Biochemist: The target is a PRC-barrel domain-containing protein from a bacterium of the candidate phyla, possibly just one domain of it. The binder is a nanobody. Both are numbered sequentially along the chains shown, not by an antibody scheme.
Target sequence: MLKSITEIGNSRVIDFDDSRILGKVTNWIINPEQRKISAFLIKPTGLFKTTLAVSTMDVIEYGPKLIIVKNESALVAPQEVVHLPKLIRQRYKVLGNPVVTQANKKLGTVSELLFETIDSTIQRIYVEPNFLGALKQPDLIISADKIIQITPQKIVVQNDDYAWQPTKTTAIAAH
Starting nanobody: EVQLVESGGGVVQPGGSLRLSCVASRIDLRFRATAWYRQTPGNQRDWLATIFPRGLLKYADSVKGRFTVSRDNAKNTVYLQMNSLRPEDTALYYCRDLQYDYWGQGTLVTVSS

This is the structural model for those sequences.
Amino acid sequence: MLKSITEIGNSRVIDFDDSRILGKVTNWIINPEQRKISAFLIKPTGLFKTTLAVSTMDVIEYGPKLIIVKNESALVAPQEVVHLPKLIRQRYKVLGNPVVTQANKKLGTVSELLFETIDSTIQRIYVEPNFLGALKQPDLIISADKIIQITPQKIVVQNDDYAWQPTKTTAIAAH
Amino acid sequence: EVQLVESGGGVVQPGGSLRLSCVASRIDLRFRATAWYRQTPGNQRDWLATIFPRGLLKYADSVKGRFTVSRDNAKNTVYLQMNSLRPEDTALYYCRDLQYDYWGQGTLVTVSS
């Protein structure tokens, strides 16, 4: 099933075994080489709690603004997971990053990301193009197989004729 | 606003059965974790059972085998079927949406001779 990353933001984390609210998703961690969401960062319920992590492999179910794990043991300190602290420091945000082609043509910024819930792989990015006056244009939808590179600063995609209405055509103020 | 309304409470003899309903407005219970709780005077609310969005079920040990949760998506309603009721099941029964942590008003169940 495809899930929106922006919907997952601020999701509640609930355990299956005891139906307790464990905390909220505050961030997600991307592995750029695997093109996957590796973990969610969780603010636990309670005062002065340190940030914990849930591996996407330990998520039982995704709902609207909701993730379900088996129990509290799925929430671990980030340093207890090999490589997670390194991925966090590298800051592969993706959402809000510029998208460019291999020829450095600017397409816009990432407005949404869809991932597959079974294997946590990134499937699509939505790219918000430049403002087109009074006519709203849909986001560009770019399949993950057209992504060449994910960097902390930008997303590089294949050179292609992405479907986009020209500003002149859609912004004709004739009427 | 989200509203959850419980109904179906009443007075029943030991060994009897009741079916409680939780009807939701402004949310679709197909996509929610909905839980049942009960409370006796002066005590905390005790968790009884949960139905998860894809229909997985979890029961507290104290009611497993006697209580059953189900969902009717067409009526946007979650049910608690309570069988083999005992005097200690006397309580105010609540449904709860775990995602927004919203509670219904409760329905009273009394089990007595």
What does the site look like?

Structural biologist: It combines strand residues, including the target's R12, I14, E61, L66 and I68, with loop residues such as F16, D17, S19, P64 and K65. So there are greasy patches with charges of both signs around them. In the starting model, the binder's F52 packs against F16 and I68, its K58 forms a salt bridge with D17, and its T50 and W47 hydrogen-bond to S19. Every structure and every effect on binding here is a computed estimate; none has been tested at the bench.

Biochemist: Trial 1 combines A33L + P53T + D101I. What did the old residues touch?

Structural biologist: A33, in CDR1, only grazes the target's L66. P53, in CDR2, packs against E61 and L66, and D101, in CDR3, lies against I21. With all three edits, predicted affinity falls sharply, and the start remains the incumbent. The model finds no reliable placement, so there are no new contacts to read and no way to say which edit does the harm.

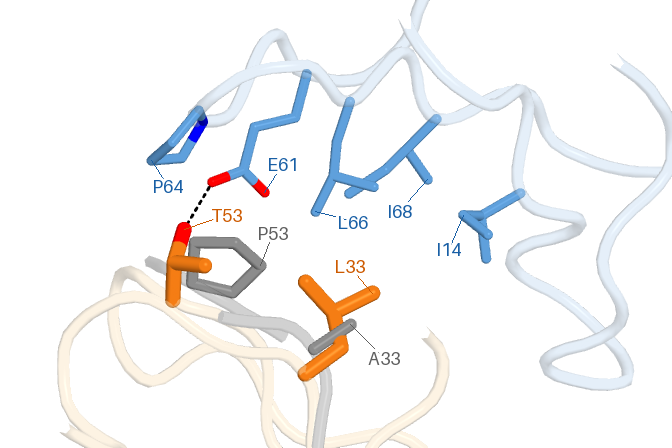
Trial 1, edits A33L and P53T near the target's E61, L66 and I68, with the old side chains gray, the new ones orange and the target's residues blue. These views use one predicted model apiece and draw its polar contacts as dashes; the discussion ignores those that don't recur across predictions.

Biochemist: Trial 2 is a single edit in CDR2, F52H. F52 packs on F16 and I68. How does histidine do?

Structural biologist: It is far inferior by the score, and the incumbent stays. The binding pose is lost. Histidine is smaller and more polar than phenylalanine, so it is probably a poor match for this greasy patch.

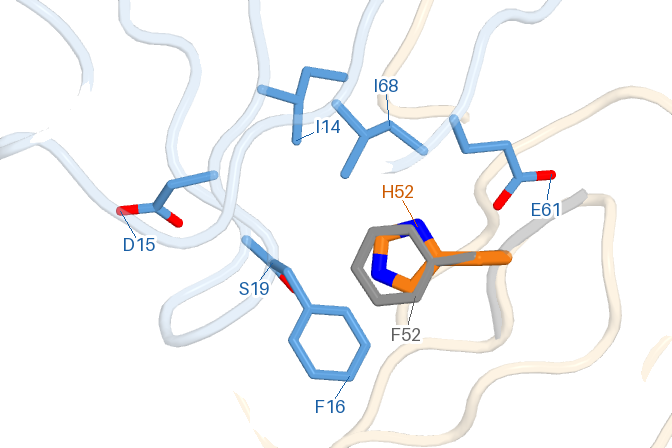
Trial 2, edit F52H laid onto the earlier design's pose, with the target's I14, F16 and I68 among the residues drawn.

Biochemist: Trial 3 pairs T50N + L57M, both in CDR2. T50 hydrogen-bonds to S19 and packs on it, while L57 has only slight contact with F16.

Structural biologist: The modelled interface deteriorates badly, so neither edit is carried forward. No dependable pose emerges. Asparagine is bulkier and more polar than threonine, which may upset the fit at S19, but L57M changed too and the blame can't be divided.

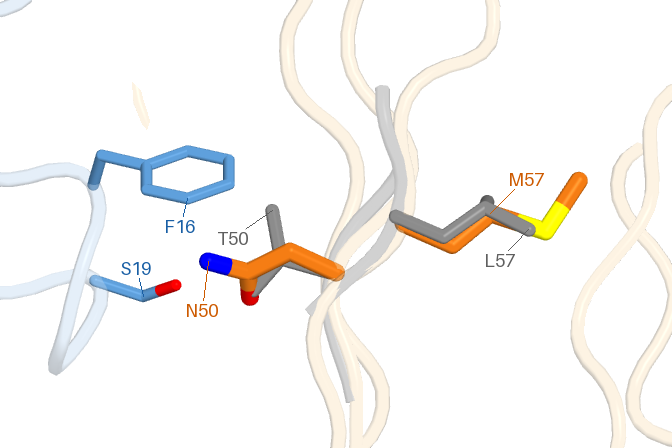
Trial 3, edits T50N and L57M laid onto the earlier design's pose, beside the target's F16 and S19.

Biochemist: Trial 4 returns to position 52 with F52I, again starting from F52's packing on F16 and I68. Isoleucine is greasy, at least.

Structural biologist: Even so, predicted affinity drops by a large margin, and F52 stays. The pose is again unreliable. Since isoleucine is hydrophobic, greasiness alone seems not to be enough; the likely loss is the broad aromatic ring.

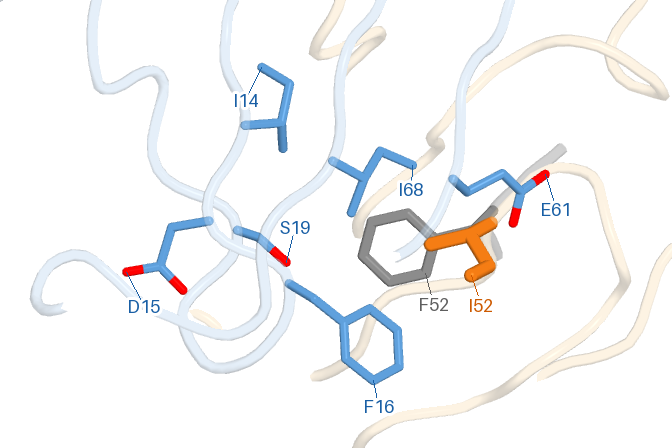
Trial 4, edit F52I, with the target's I14, F16 and I68 among the residues drawn.

Biochemist: Trial 5 is R54Y, in CDR2. R54 packs on E61, and its backbone hydrogen-bonds to the same residue.

Structural biologist: Here predicted affinity rises, and R54Y becomes the incumbent. Y54 still packs on E61 and adds M1, though the backbone hydrogen bond is no longer seen. Elsewhere, D101 now forms a salt bridge with the target's R12. A plausible reason is that tyrosine's ring offers M1 a better nonpolar surface than arginine does.

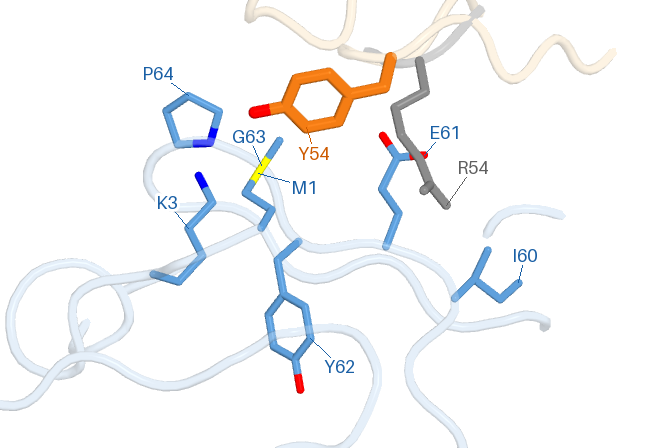
Trial 5, edit R54Y, near the target's M1, I60 and E61.

Biochemist: Trial 6 puts three edits on that design: F52L + L57I in CDR2 and L98G in CDR3. F52 packs on F16 and I68, L57 hardly contacts F16, and L98 packs on I14.

Structural biologist: The result is much inferior by the score, and the incumbent holds. No trustworthy pose is left. Two of the edits shrink greasy side chains that face greasy target residues, which probably costs packing, but the trial doesn't show how much each contributes.

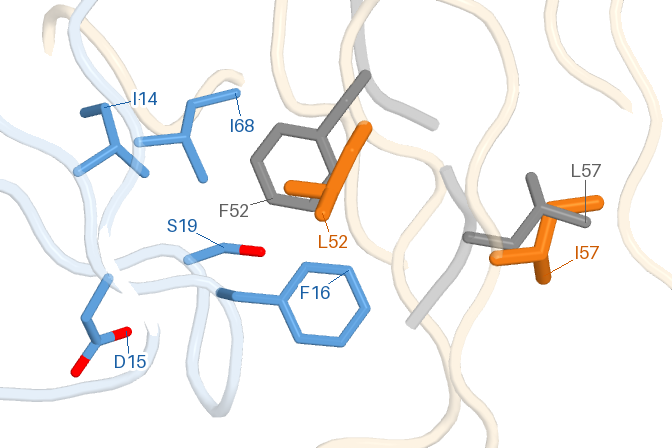
Trial 6, edits F52L and L57I, near the target's I14, F16 and I68.

Biochemist: Trial 7 is Q99N, in CDR3. Q99's side chain hydrogen-bonds to the backbone of P64, and the residue packs on L66.

Structural biologist: The score is essentially unchanged, so Q99 is kept. N99 makes the same hydrogen bond and the same contact with L66. Both side chains end in an amide, which likely explains why they are interchangeable here.

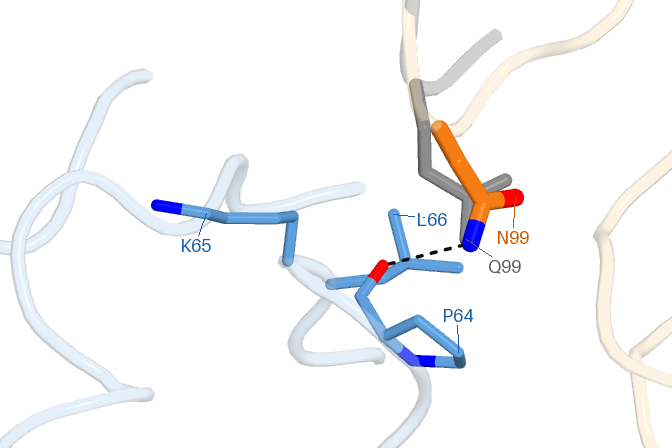
Trial 7, edit Q99N, beside the target's P64, K65 and L66.

Biochemist: Trial 8 joins L56M, in CDR2, with Y100E, in CDR3. L56 packs on F16, and Y100 has no steady contact with the target.

Structural biologist: The modelled interface improves, and both edits enter the incumbent. M56 keeps F16 and adds I60, E61 and I68, while E100 shows no steady contact at this stage. D101 swaps its salt bridge with R12 for packing on I21. Methionine's longer, flexible chain may be what reaches the extra residues, though the gain belongs to the pair as tested.

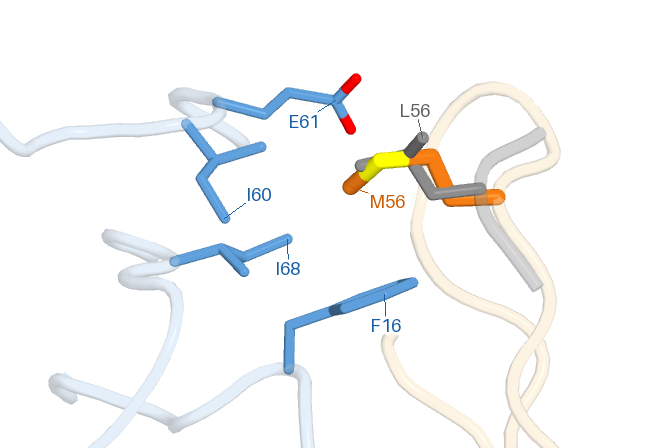
Trial 8, edit L56M, with the target's F16, I60, E61 and I68.

Biochemist: Trial 9 tries R26L + I27Q in CDR1 with T50N in CDR2. R26 and I27 don't steadily touch the target; T50 hydrogen-bonds to S19 and packs on it.

Structural biologist: Predicted affinity falls heavily, and all three edits are dropped. N50 keeps the hydrogen bond but loses the packing on S19. Y54 also loses E61, and M56 loses I60 and I68. T50N has now been in two large drops, each time in company, so it is suspect but not proven guilty.

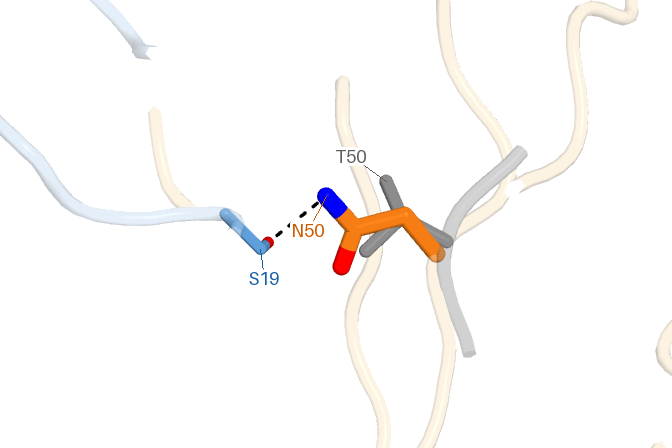
Trial 9, edit T50N, beside the target's S19.

Biochemist: Trial 10 is F52M + K58H + D101M. F52 packs on F16 and I68, K58 packs on F16 and D17 and forms a salt bridge with D17, and D101 packs on I21.

Structural biologist: This one is far inferior, and the incumbent is untouched. The pose can't be trusted, so there are no new contacts to compare. Replacing lysine with histidine probably weakens the charge pairing with D17, but the other two edits could matter as much or more.

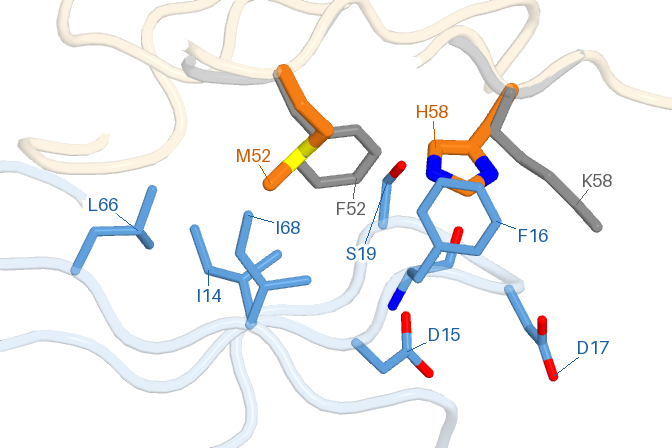
Trial 10, edits F52M and K58H laid onto the earlier design's pose, near the target's F16, D17 and I68.

Biochemist: Trial 11 combines F31I in CDR1 with Q99N + D101E in CDR3. F31 packs on P64, Q99 hydrogen-bonds to P64's backbone and packs on L66, and D101 packs on I21.

Structural biologist: Predicted affinity rises, and all three edits are adopted. I31 still packs on P64, and N99 repeats Q99's contacts. The clearest change is E101, which packs on R12 and forms a salt bridge with it. Opposite charges make that a reasonable source of the gain, but the trial doesn't isolate it.

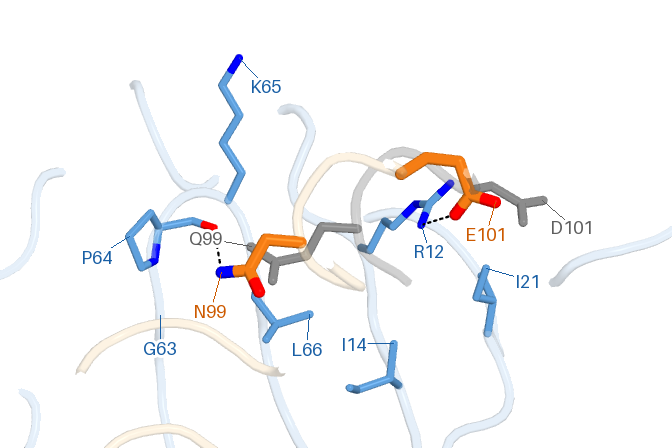
Trial 11, edits Q99N and D101E, near the target's R12, I21, P64 and L66.

Biochemist: Trial 12 is Y54R, which restores the starting residue in the newer design. Y54 packs on M1 and E61.

Structural biologist: The two are about level by the score, and Y54 stays. R54 gives up M1 but gains a salt bridge and a backbone hydrogen bond with E61. Charge pairing may make up for the lost packing. The advantage tyrosine had in trial 5 therefore seems to depend on the rest of the design.

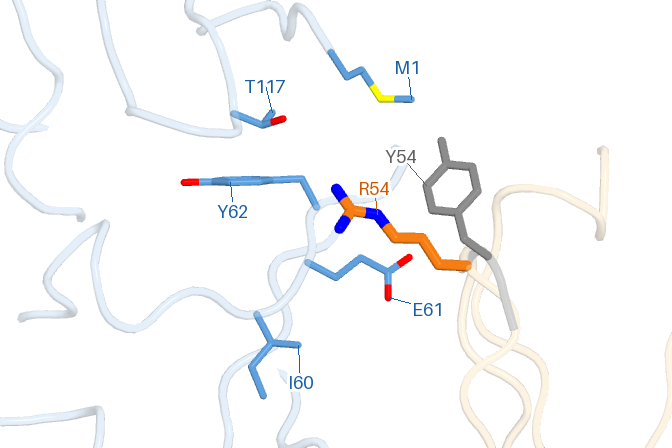
Trial 12, edit Y54R, near the target's M1, I60 and E61.

Biochemist: Trial 13 is R32L, in CDR1, plus Y54H, in CDR2. R32 packs on P64; Y54 packs on M1 and E61.

Structural biologist: The modelled interface deteriorates severely, so R32 and Y54 are retained. No firm pose results. The contacts don't explain which edit is at fault, or whether it takes both.

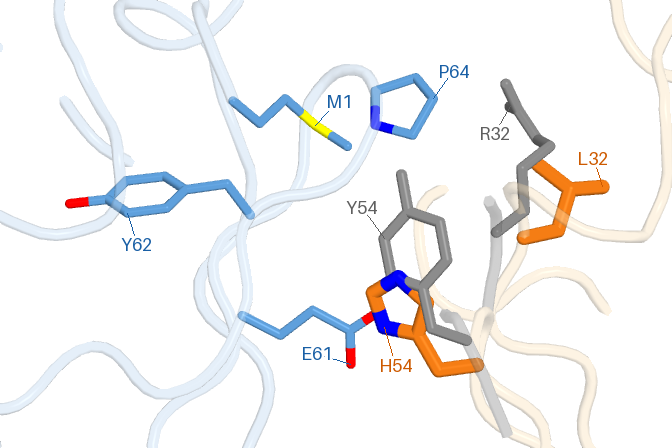
Trial 13, edits Y54H and R32L, near the target's M1, E61 and P64.

Biochemist: Trial 14 is N99Q + E101D, undoing two CDR3 edits. N99 hydrogen-bonds to P64's backbone and packs on L66; E101 packs on R12 and pairs with its charge.

Structural biologist: Predicted affinity falls, though not as drastically as in trial 13, and the incumbent keeps N99 and E101. Q99 preserves N99's contacts, whereas D101 goes back to I21 and loses the salt bridge. L98's backbone hydrogen bond to R12 also disappears. Aspartate's shorter side chain may not hold R12 as well, an inference that fits the contacts but rests on a paired trial.

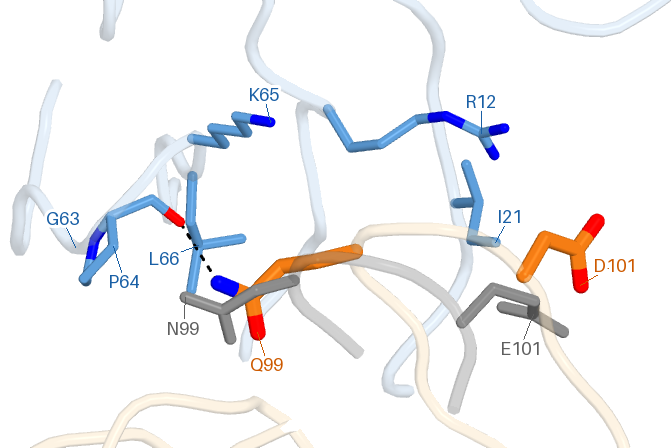
Trial 14, edits N99Q and E101D, near the target's R12, I21, P64 and L66.

Biochemist: Trial 15 is K58R + E101V. K58 packs on F16 and D17 with a salt bridge to D17, and E101 has its salt bridge with R12.

Structural biologist: It is plainly inferior by the score, and neither edit is kept. R58 still packs on F16 but loses D17 and sits near K70, a like charge. V101 touches R12 without any charge to offer it. Losing both salt bridges is the probable reason, with the shares unknown.

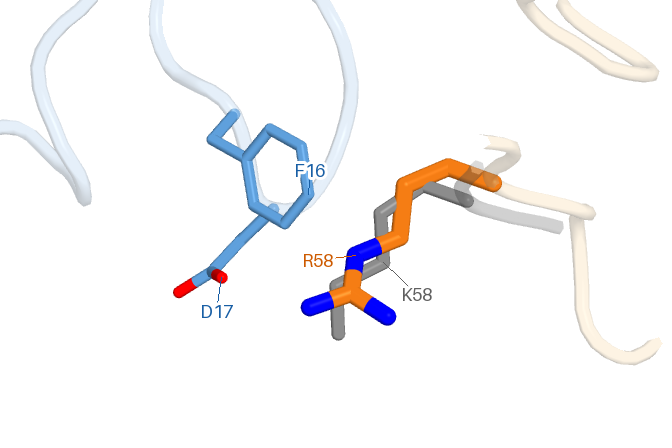
Trial 15, edit K58R, beside the target's F16 and D17.

Biochemist: Trial 16 is P53R + L57F in CDR2 and L98N in CDR3. P53 packs on E61 and I68, L57 makes slight contact with F16, and L98 packs on I14, with a backbone hydrogen bond to R12.

Structural biologist: Predicted affinity collapses, and the incumbent stands. The pose is lost. Polar asparagine is probably a poor partner for I14, but three simultaneous edits prevent a firm verdict.

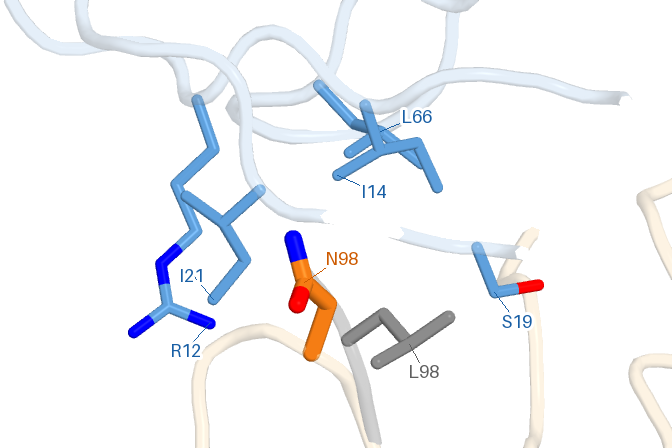
Trial 16, edit L98N laid onto the earlier design's pose, near the target's R12, I14 and L66.

Biochemist: Trial 17 is F52G alone. In this incumbent, F52 packs on I14, F16 and I68.

Structural biologist: The score is far worse, and F52 remains. G52 has no steady contact with the target. Glycine has no side chain to fill the space, which is the likely reason.

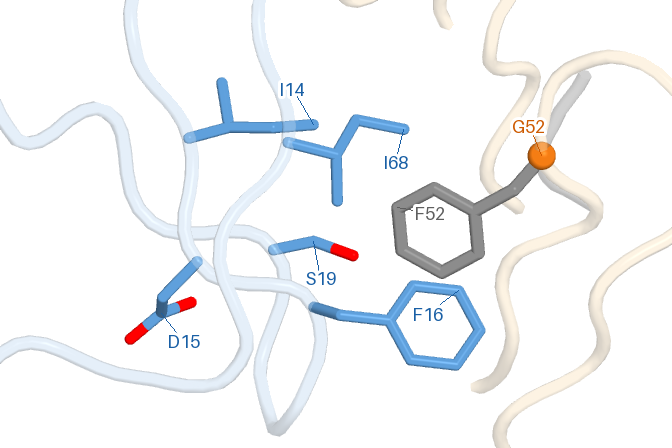
Trial 17, edit F52G, near the target's I14, F16 and I68.

Biochemist: Which design is the overall best, then?

Structural biologist: The one adopted in trial 11. It carries F31I, R54Y, L56M, Q99N, Y100E and D101E, and is predicted to be far superior to the start. In its final model, E100 also forms a salt bridge with the target's K65.
Final nanobody: EVQLVESGGGVVQPGGSLRLSCVASRIDLRIRATAWYRQTPGNQRDWLATIFPYGMLKYADSVKGRFTVSRDNAKNTVYLQMNSLRPEDTALYYCRDLNEEYWGQGTLVTVSS

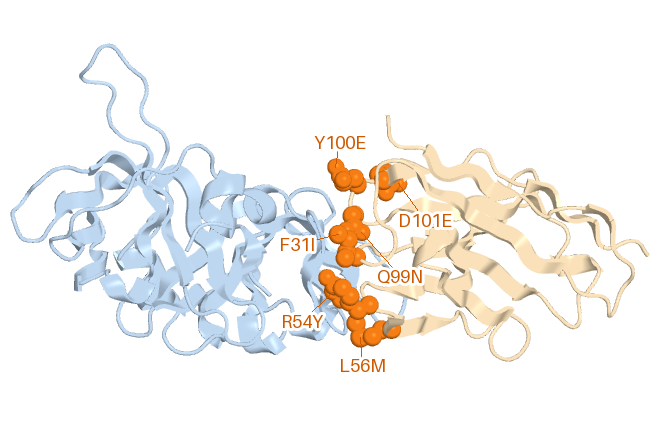
The whole final complex, with the target pale blue, the binder pale orange and the side chains that differ from the start shown as orange spheres.

Biochemist: What does this target want from a binder?

Structural biologist: Above all, the predictions favor phenylalanine at position 52, against I14, F16 and I68. Histidine, isoleucine and glycine each fail there alone, and leucine and methionine fail in company. A large, nonpolar aromatic side chain looks necessary.

Around it, the predictions favor charges that complement the target: lysine at 58 for D17 and glutamate at 101 for R12. Their replacements did worse, though always alongside other edits. Position 99 suits a side-chain amide, either asparagine or glutamine, to reach P64's backbone. At 54, tyrosine and arginine both serve in the later design, one through M1 and the other through E61's charge. Methionine at 56 covers more greasy surface than leucine, but it was tested only with Y100E.

Biochemist: And what should be avoided?

Structural biologist: Shrinking F52 or making it polar. It is also wise to be wary of asparagine at 50, of glycine or asparagine at 98, and of replacing P53, since all of these appear only in combinations that fell sharply. W47, which contacts D18 and S19, was never varied, so its importance is inferred from the model alone.